Designing a nanobody against a bacterial DUF2283 domain-containing protein

Target sequence: MNISYDKQADAMYIRFQEDKVEKTIKIQEGIIIDINSNGNLLGIELLDVSLKMPLESLSHIGFDFPIEKHKTLTSA

Starting nanobody sequence: QVQLVESGGGLVQAGASLRLSCAASGSDSNASVVSVGWYRQAPGKQRELVAAITDRSGRTNYADSVKGRFTISRDRAKNMVYLQMNSLKPEDTAVYYCNFVLRVHGGFEKSWGQGTQVTVSS

The predicted pose of the binder on its target:
Amino acid sequence: MNISYDKQADAMYIRFQEDKVEKTIKIQEGIIIDINSNGNLLGIELLDVSLKMPLESLSHIGFDFPIEKHKTLTSA
Amino acid sequence: QVQLVESGGGLVQAGASLRLSCAASGSDSNASVVSVGWYRQAPGKQRELVAAITDRSGRTNYADSVKGRFTISRDRAKNMVYLQMNSLKPEDTAVYYCNFVLRVHGGFEKSWGQGTQVTVSS
């Protein structure tokens, strides 16, 4: 997962995976998603980021993954 | 790919006005453009942002040194970007570069022109 911010554009891109973009969908004003041919999420583009959040919030990113509890379950 | 060609530079006297133009060409520019702008680089100095405008919202951003004197604009139909420079000062002397910020998979990419010289004499 990669997060980039361009100060000139006041725009952020959150990349979840590398693949060819099949479709770009505007969810709402300044929130756009990229999906591949299988409908899988590739990335999210945020525009006018400074109008949507304090830029200081970008200095602190928490990432919480749940710990697998029941390892006897198959992942397939 | 986007190709950018600047024009409109030249030698002018302090207090004069000048209008820079940037012609954009190539495929895919409409779907990918996030921001357009102008940078400048004076001899011995780093390239600095002068003016930018966001593609979607049209919000402008100017360097403090040019606020109130310079105006960026864009003509989407002609795929042109302009910089109107009024009340020019010798300190504005630099090579001016047009810039497009393009959305690419995994982030943003900047495309640059070759630059146009602006010289302001006292």

The site on this bacterial DUF2283 domain-containing protein is made mostly of strands and the loops between them. It takes in much of the target's stretch from Ser4 to Val21, scattered residues further along, and the region from Leu42 to a helical turn at Leu51. The binder is a nanobody of 122 residues, and both chains are numbered sequentially, with no antibody numbering scheme. All the structures and binding effects here are predictions, obtained by evaluating modeled interfaces rather than by experiment.

Each design is compared with the parent sequence, meaning the best one so far. We begin with the starting nanobody, which the modeling cannot place reliably on the target.

When F108W is modeled in the binder's CDR3, the complex is about as stable as before. This exchanges one aromatic side chain for a larger one, but neither version settles into a trustworthy orientation, so there are no contacts to compare. The parent sequence stays.

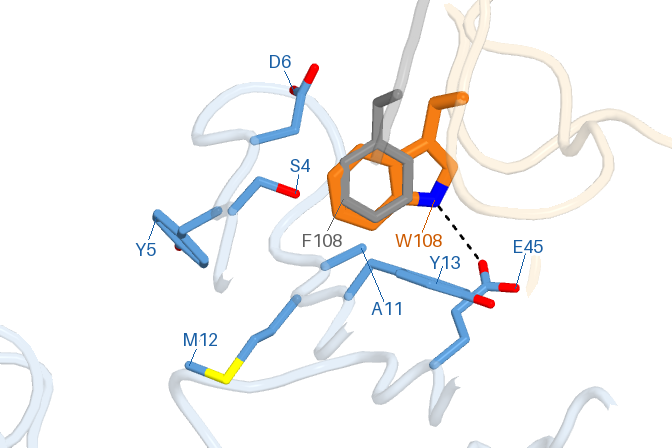
F108W near target Asp6, Ala11, Met12 and Tyr13, with the old side chain in gray, the new one in orange and target residues in blue. Throughout, dashed lines are the polar contacts of just the one model drawn; the text follows the consensus of the predictions, so the two can differ.

Adding S57D to CDR2 should make little difference to binding. A small hydroxyl side chain becomes a carboxylate, and the nanobody's placement remains uncertain. We keep the serine, having learned little about what this position would prefer in a defined complex.

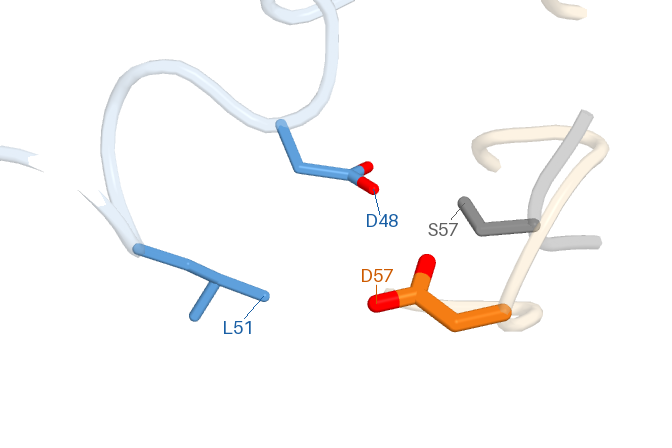
S57D with target Asp48 and Leu51.

T54W, also in CDR2, gives weaker predicted binding than the parent sequence. Tryptophan needs much more room than threonine, so crowding is conceivable, but without a dependable pose for either design the contacts cannot explain the loss. Thr54 stays.

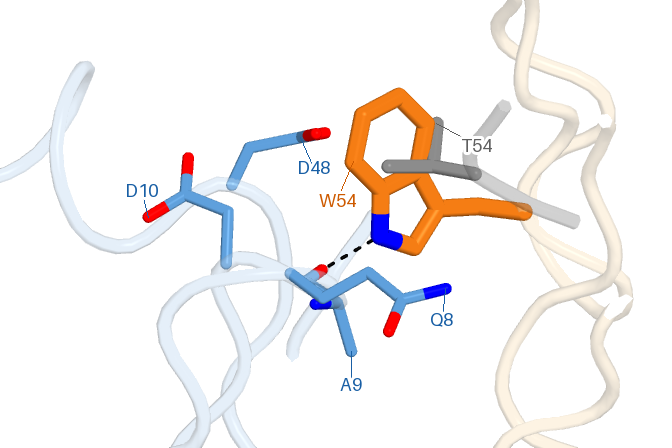
T54W with target Gln8, Ala9, Asp10 and Asp48.

The G107S variant is predicted to be about as good a binder as the parent sequence. Serine adds a small polar group to CDR3 and removes some of glycine's backbone freedom. The complex is still undefined, and the mutation is not kept.

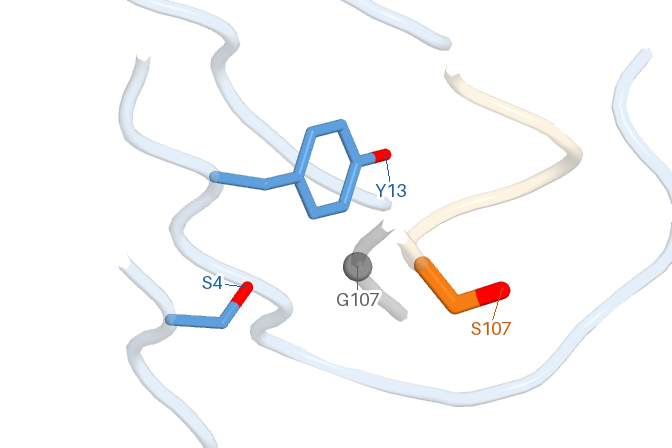
G107S with target Ser4 and Tyr13.

With G107P in place, the modeled binder again appears to match the parent sequence. Proline restricts the backbone far more than serine does, yet it too leaves the orientation unresolved. Stiffening this point of the loop does not seem sufficient to dock the nanobody, and the glycine remains.

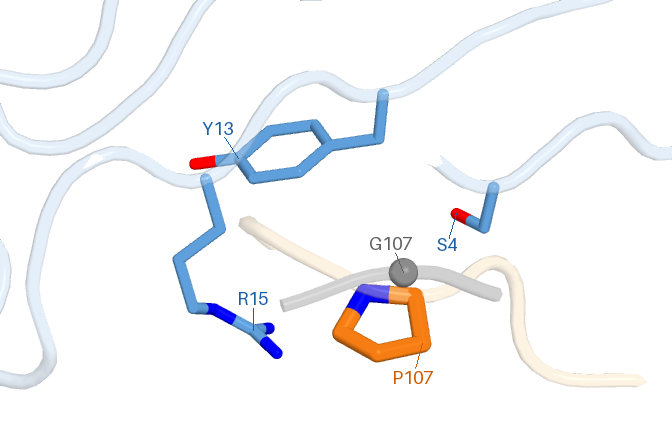
G107P with target Ser4, Tyr13 and Arg15.

In CDR2, R56F greatly boosts predicted binding. For the first time the nanobody has a well-defined pose, with its Phe56 lying against target Glu29, Gly30, Leu47 and Asp48. The acidic residues might seem to suit arginine, but leucine, the exposed backbone at a glycine and the methylene groups of the acids can together offer a good surface for a nonpolar ring. I infer that covering this patch anchors the loop.

We can now see the rest of the interface as well. The binder's Arg59 forms salt bridges with target Asp10 and Asp48, its Lys110 pairs with target Asp6, and its Phe108 rests on the strands around target Tyr13. The R56F design becomes the parent sequence.

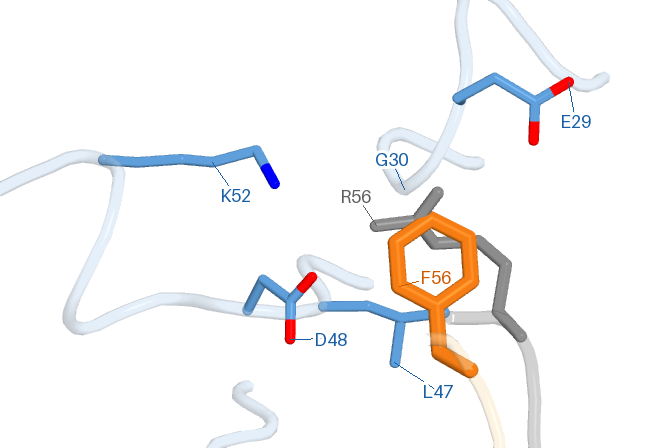
R56F with target Glu29, Gly30, Leu47 and Asp48.

When R59F in CDR2 and F108L in CDR3 are modeled together, the complex is severely destabilized. In the parent sequence, Arg59 makes its salt bridges and packs against target Leu51, while Phe108 covers target Asp6, Ala11, Met12 and Tyr13. The double mutant has no reliable pose at all. It gives up both a complementary charge and a broad aromatic face, and this design cannot tell us how to divide the blame. Neither mutation is kept.

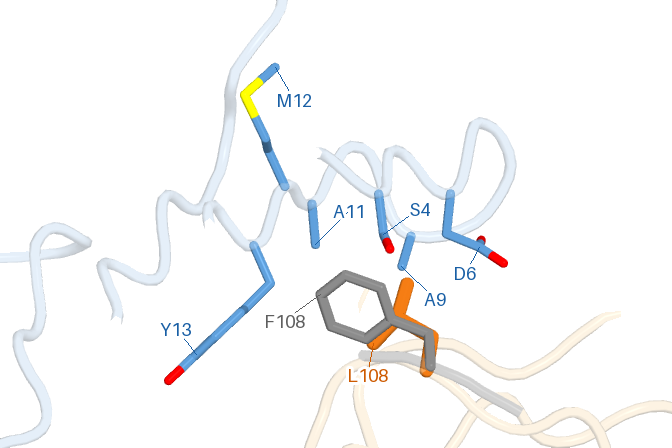
F108L, with the variant superimposed on the earlier design's pose, near target Asp6, Ala11, Met12 and Tyr13.

Introducing F108I alone should make binding much weaker. Isoleucine loses the phenylalanine's packing on target Asp6, Ala11, Met12 and Tyr13 and only brushes Glu45. Over in CDR2, the binder's Thr54 also loses its contact with target Ala9. Being hydrophobic is apparently not enough at position 108: a flat ring can probably spread across these strands in a way that a shorter, branched side chain cannot. Phe108 stays.

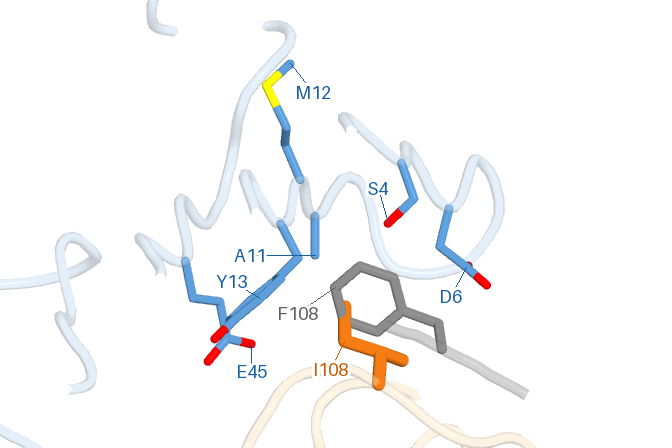
F108I with target Asp6, Ala11, Met12, Tyr13 and Glu45.

Against the parent sequence, R59N comes out weaker in predicted binding. Asparagine is polar, but short and neutral, so the salt bridges to target Asp10 and Asp48 disappear and only glancing contacts with Asp48 and Leu51 remain. Arginine's reach and positive charge both look useful here, which would also fit the earlier design carrying R59F. We retain Arg59.

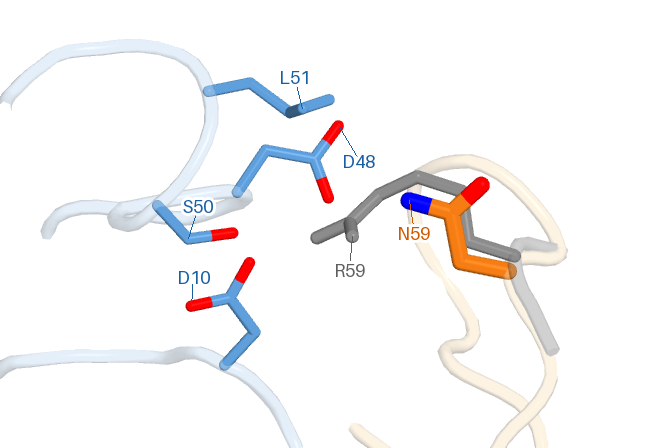
R59N with target Asp10, Asp48 and Leu51.

The K110D variant, changed in CDR3, is expected to be a worse binder than the parent sequence. Lys110 forms a salt bridge with target Asp6, whereas Asp110 puts a negative charge next to that same carboxylate. Replacing attraction with repulsion is the likely cause, and some new packing of the binder's Arg59 on target Asp10 does not make up for it. The lysine stays.

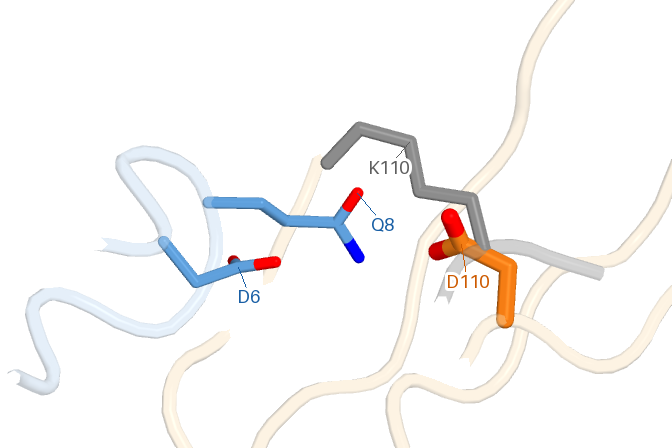
K110D with target Asp6 and Gln8.

With F56A in place, the modeled binder appears to underperform the parent sequence. Alanine still touches target Leu47 but no longer reaches Glu29, Gly30 or Asp48. This suggests that the benefit of R56F involves more than getting rid of arginine, and that the patch needs a side chain large enough to cover it. Phe56 is retained.

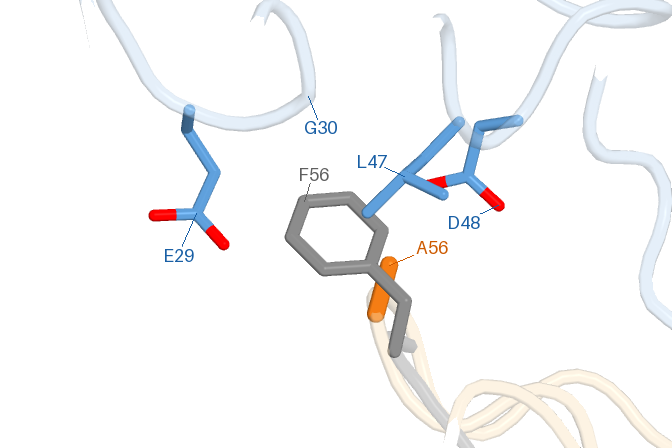
F56A with target Glu29, Gly30, Leu47 and Asp48.

Together, V34L in CDR1 and G106Q in CDR3 boost predicted binding. Val34 packs on target Ala9, while Leu34 makes lighter contacts spread over Ala9, Ala11, Glu45 and Leu47. The visible change is larger at position 106, where glycine only skims target Ser4, Tyr13 and Arg15. Glutamine packs against target Tyr13, Arg15 and Val21, and hydrogen bonds to the backbone of Gln17, Asp19 and Leu42.

An amide on a flexible stem suits such a spot, since it can both donate and accept hydrogen bonds with exposed peptide groups. That makes Gln106 a plausible contributor, but neither mutation is tested alone, so the credit belongs to the pair. Both go into the new parent sequence.

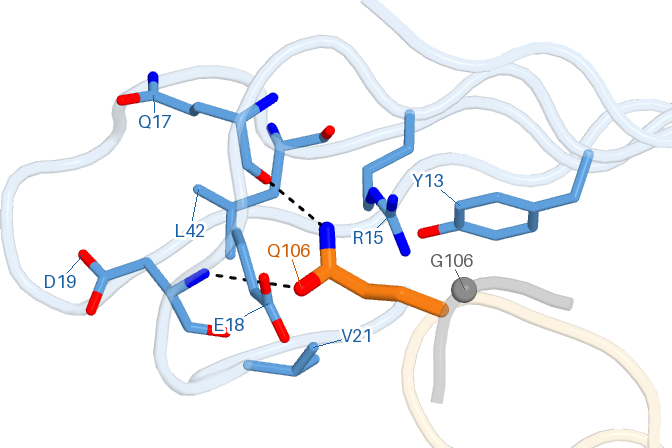
G106Q with target Tyr13, Arg15, Gln17, Asp19, Val21 and Leu42.

When S35G is modeled in CDR1, the complex is destabilized. The binder's Ser35 hydrogen bonds to both the side chain and the backbone of target Gln8 and packs against Gln8 and Ala9, whereas glycine hardly meets either residue. The binder's Lys110 and the backbone of its Asn99 pick up hydrogen bonds to Gln8, but Phe108 loses its packing on target Asp6. The small hydroxyl seems to seat this target loop better than the substitute contacts can, so we keep Ser35.

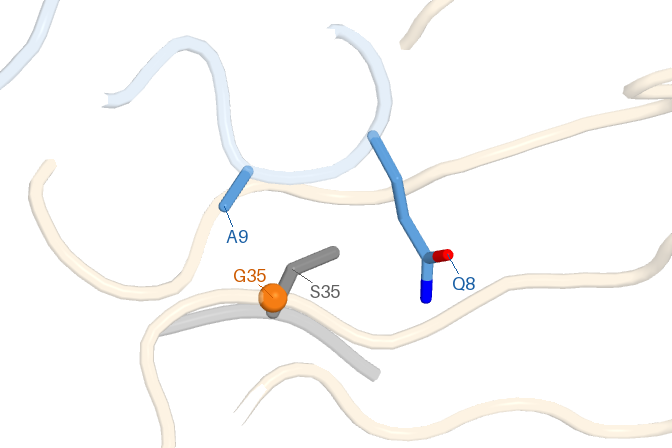
S35G with target Gln8 and Ala9.

Adding G107Y to CDR3 should make binding tighter. Where glycine only grazes target Tyr13, tyrosine packs against Arg15 and Glu18 and hydrogen bonds to Glu18. Its ring is well suited to lying along long charged side chains while leaving a hydroxyl available for a polar partner. The neighbors gain too: binder Arg103 packs on target Tyr13, the Gln106 backbone hydrogen bonds to target Arg15, and Phe108 extends onto target Ser4.

Serine and proline made no difference at this position, perhaps because they lack the reach, although they were tried before the nanobody had a defined pose and are not a direct comparison. Tyr107 joins the parent sequence.

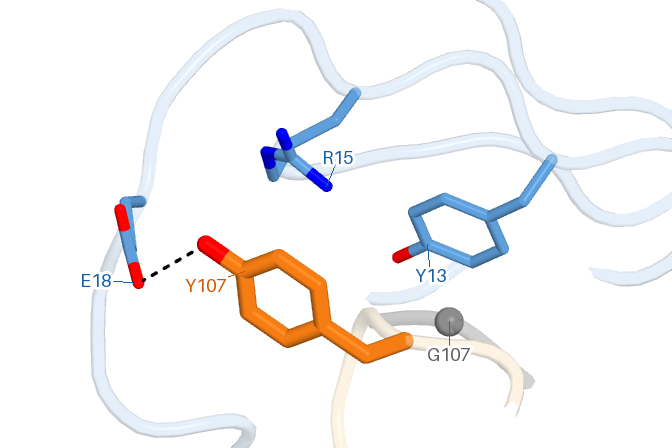
G107Y with target Tyr13, Arg15 and Glu18.

R103K in CDR3 is roughly equivalent to the parent sequence in predicted binding. Like arginine, lysine packs on target Tyr13 and Glu45 and forms a salt bridge with Asp34. It adds a salt bridge to Glu45, while the binder's Phe108 loses contact with target Tyr5. Either long, positive side chain appears to serve, and an extra ion pair does not guarantee a gain. Arg103 stays.

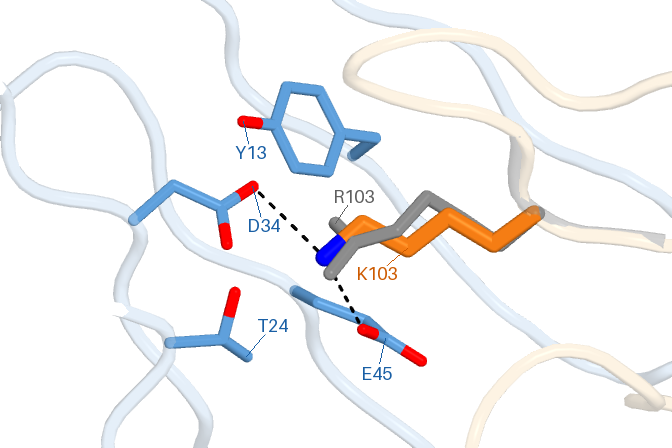
R103K with target Tyr13, Asp34 and Glu45.

The F56M variant is predicted to bind about as well as the parent sequence. Methionine covers the same target residues as phenylalanine: Glu29, Gly30, Leu47 and Asp48. Taken with arginine and alanine, this suggests that position 56 needs nonpolar bulk, which need not be aromatic. With nothing gained, we keep Phe56.

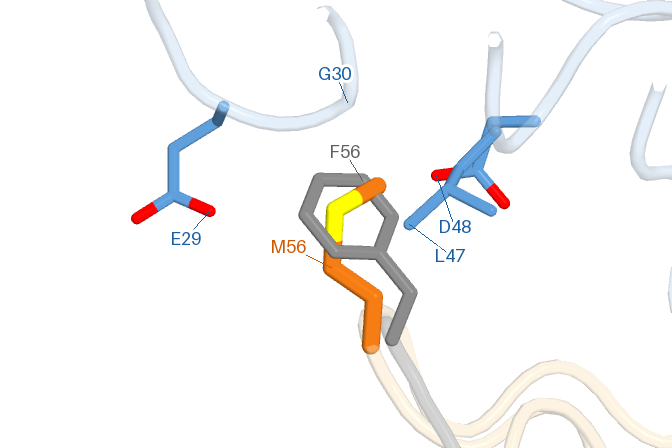
F56M with target Glu29, Gly30, Leu47 and Asp48.

With S57Y in CDR2 and K110N in CDR3, the modeled binder appears to fall short of the parent sequence. Ser57 hydrogen bonds to target Asp48, while Tyr57 only packs against it. Asn110 makes no persistent contact with the target, so the salt bridge to Asp6 is gone as well. That loss is consistent with the K110D result, but either mutation could be responsible here, and neither is carried forward.

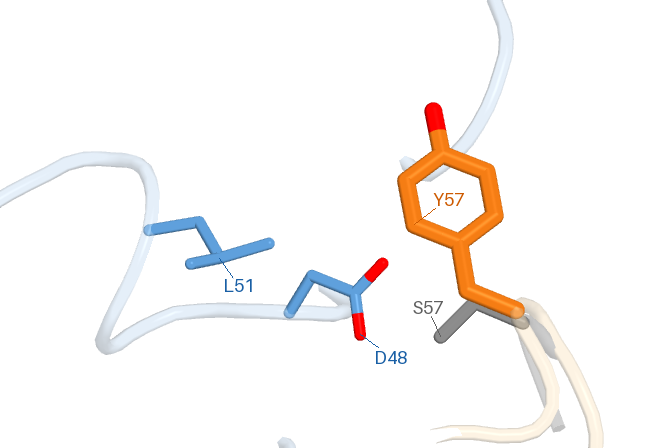
S57Y with target Asp48 and Leu51.

In CDR2, T54Y reduces predicted binding. Threonine packs on target Ala9, and tyrosine broadens this to Gln8, Ala9 and Asp10. The binder's Ser35 also gains a hydrogen bond to the target's Gln8 backbone, while Phe108 loses its packing on target Tyr5. These contacts do not readily explain the decline. Since tryptophan also fared worse here, I suspect that a large ring disturbs how the nanobody sits against this loop. Thr54 stays.

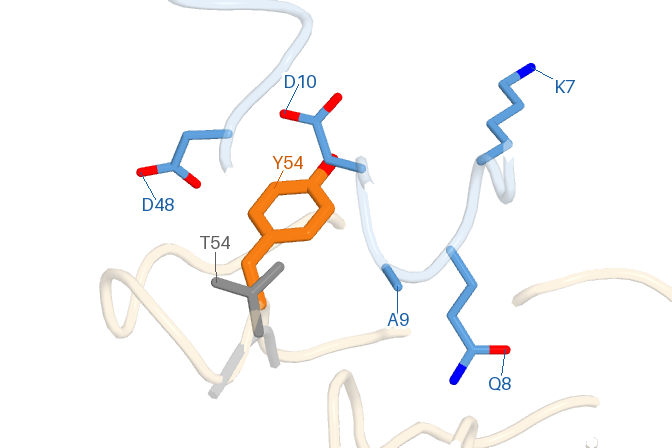
T54Y with target Gln8, Ala9 and Asp10.

The best design overall carries V34L, R56F, G106Q and G107Y. It has a confidently modeled interface and is predicted to bind far better than the starting nanobody.

Final sequence: QVQLVESGGGLVQAGASLRLSCAASGSDSNASVLSVGWYRQAPGKQRELVAAITDFSGRTNYADSVKGRFTISRDRAKNMVYLQMNSLKPEDTAVYYCNFVLRVHQYFEKSWGQGTQVTVSS

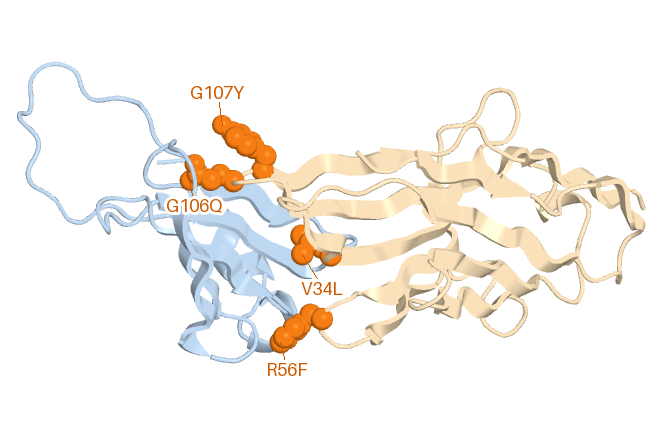
The whole final complex, with the target in pale blue, the binder in pale orange and the side chains that differ from the start as orange spheres.

What the predictions favor for this target is well-fitted nonpolar packing combined with positive charges placed opposite its acids. Binder position 56 needs a large nonpolar side chain, phenylalanine or methionine, over the patch formed by target Glu29, Gly30, Leu47 and Asp48. Position 108 favors phenylalanine across the strands from target Ser4 to Tyr13. Beside it, Tyr107 supplies a ring and a hydroxyl for target Arg15 and Glu18, and Gln106, supported only in combination with Leu34, offers an amide to the target's backbone.

The favored charges are binder Arg59 opposite target Asp10 and Asp48, Lys110 opposite Asp6, and arginine or lysine at 103 opposite Asp34. Around target Gln8 and Ala9, the models prefer the binder's small Ser35 and Thr54, with its Tyr39 and Asn99 also hydrogen bonding to Gln8. They argue against shrinking positions 35 or 56, putting isoleucine at 108, removing the charge at 59, reversing it at 110, or placing a bulky aromatic at 54, even when it touches more of the target.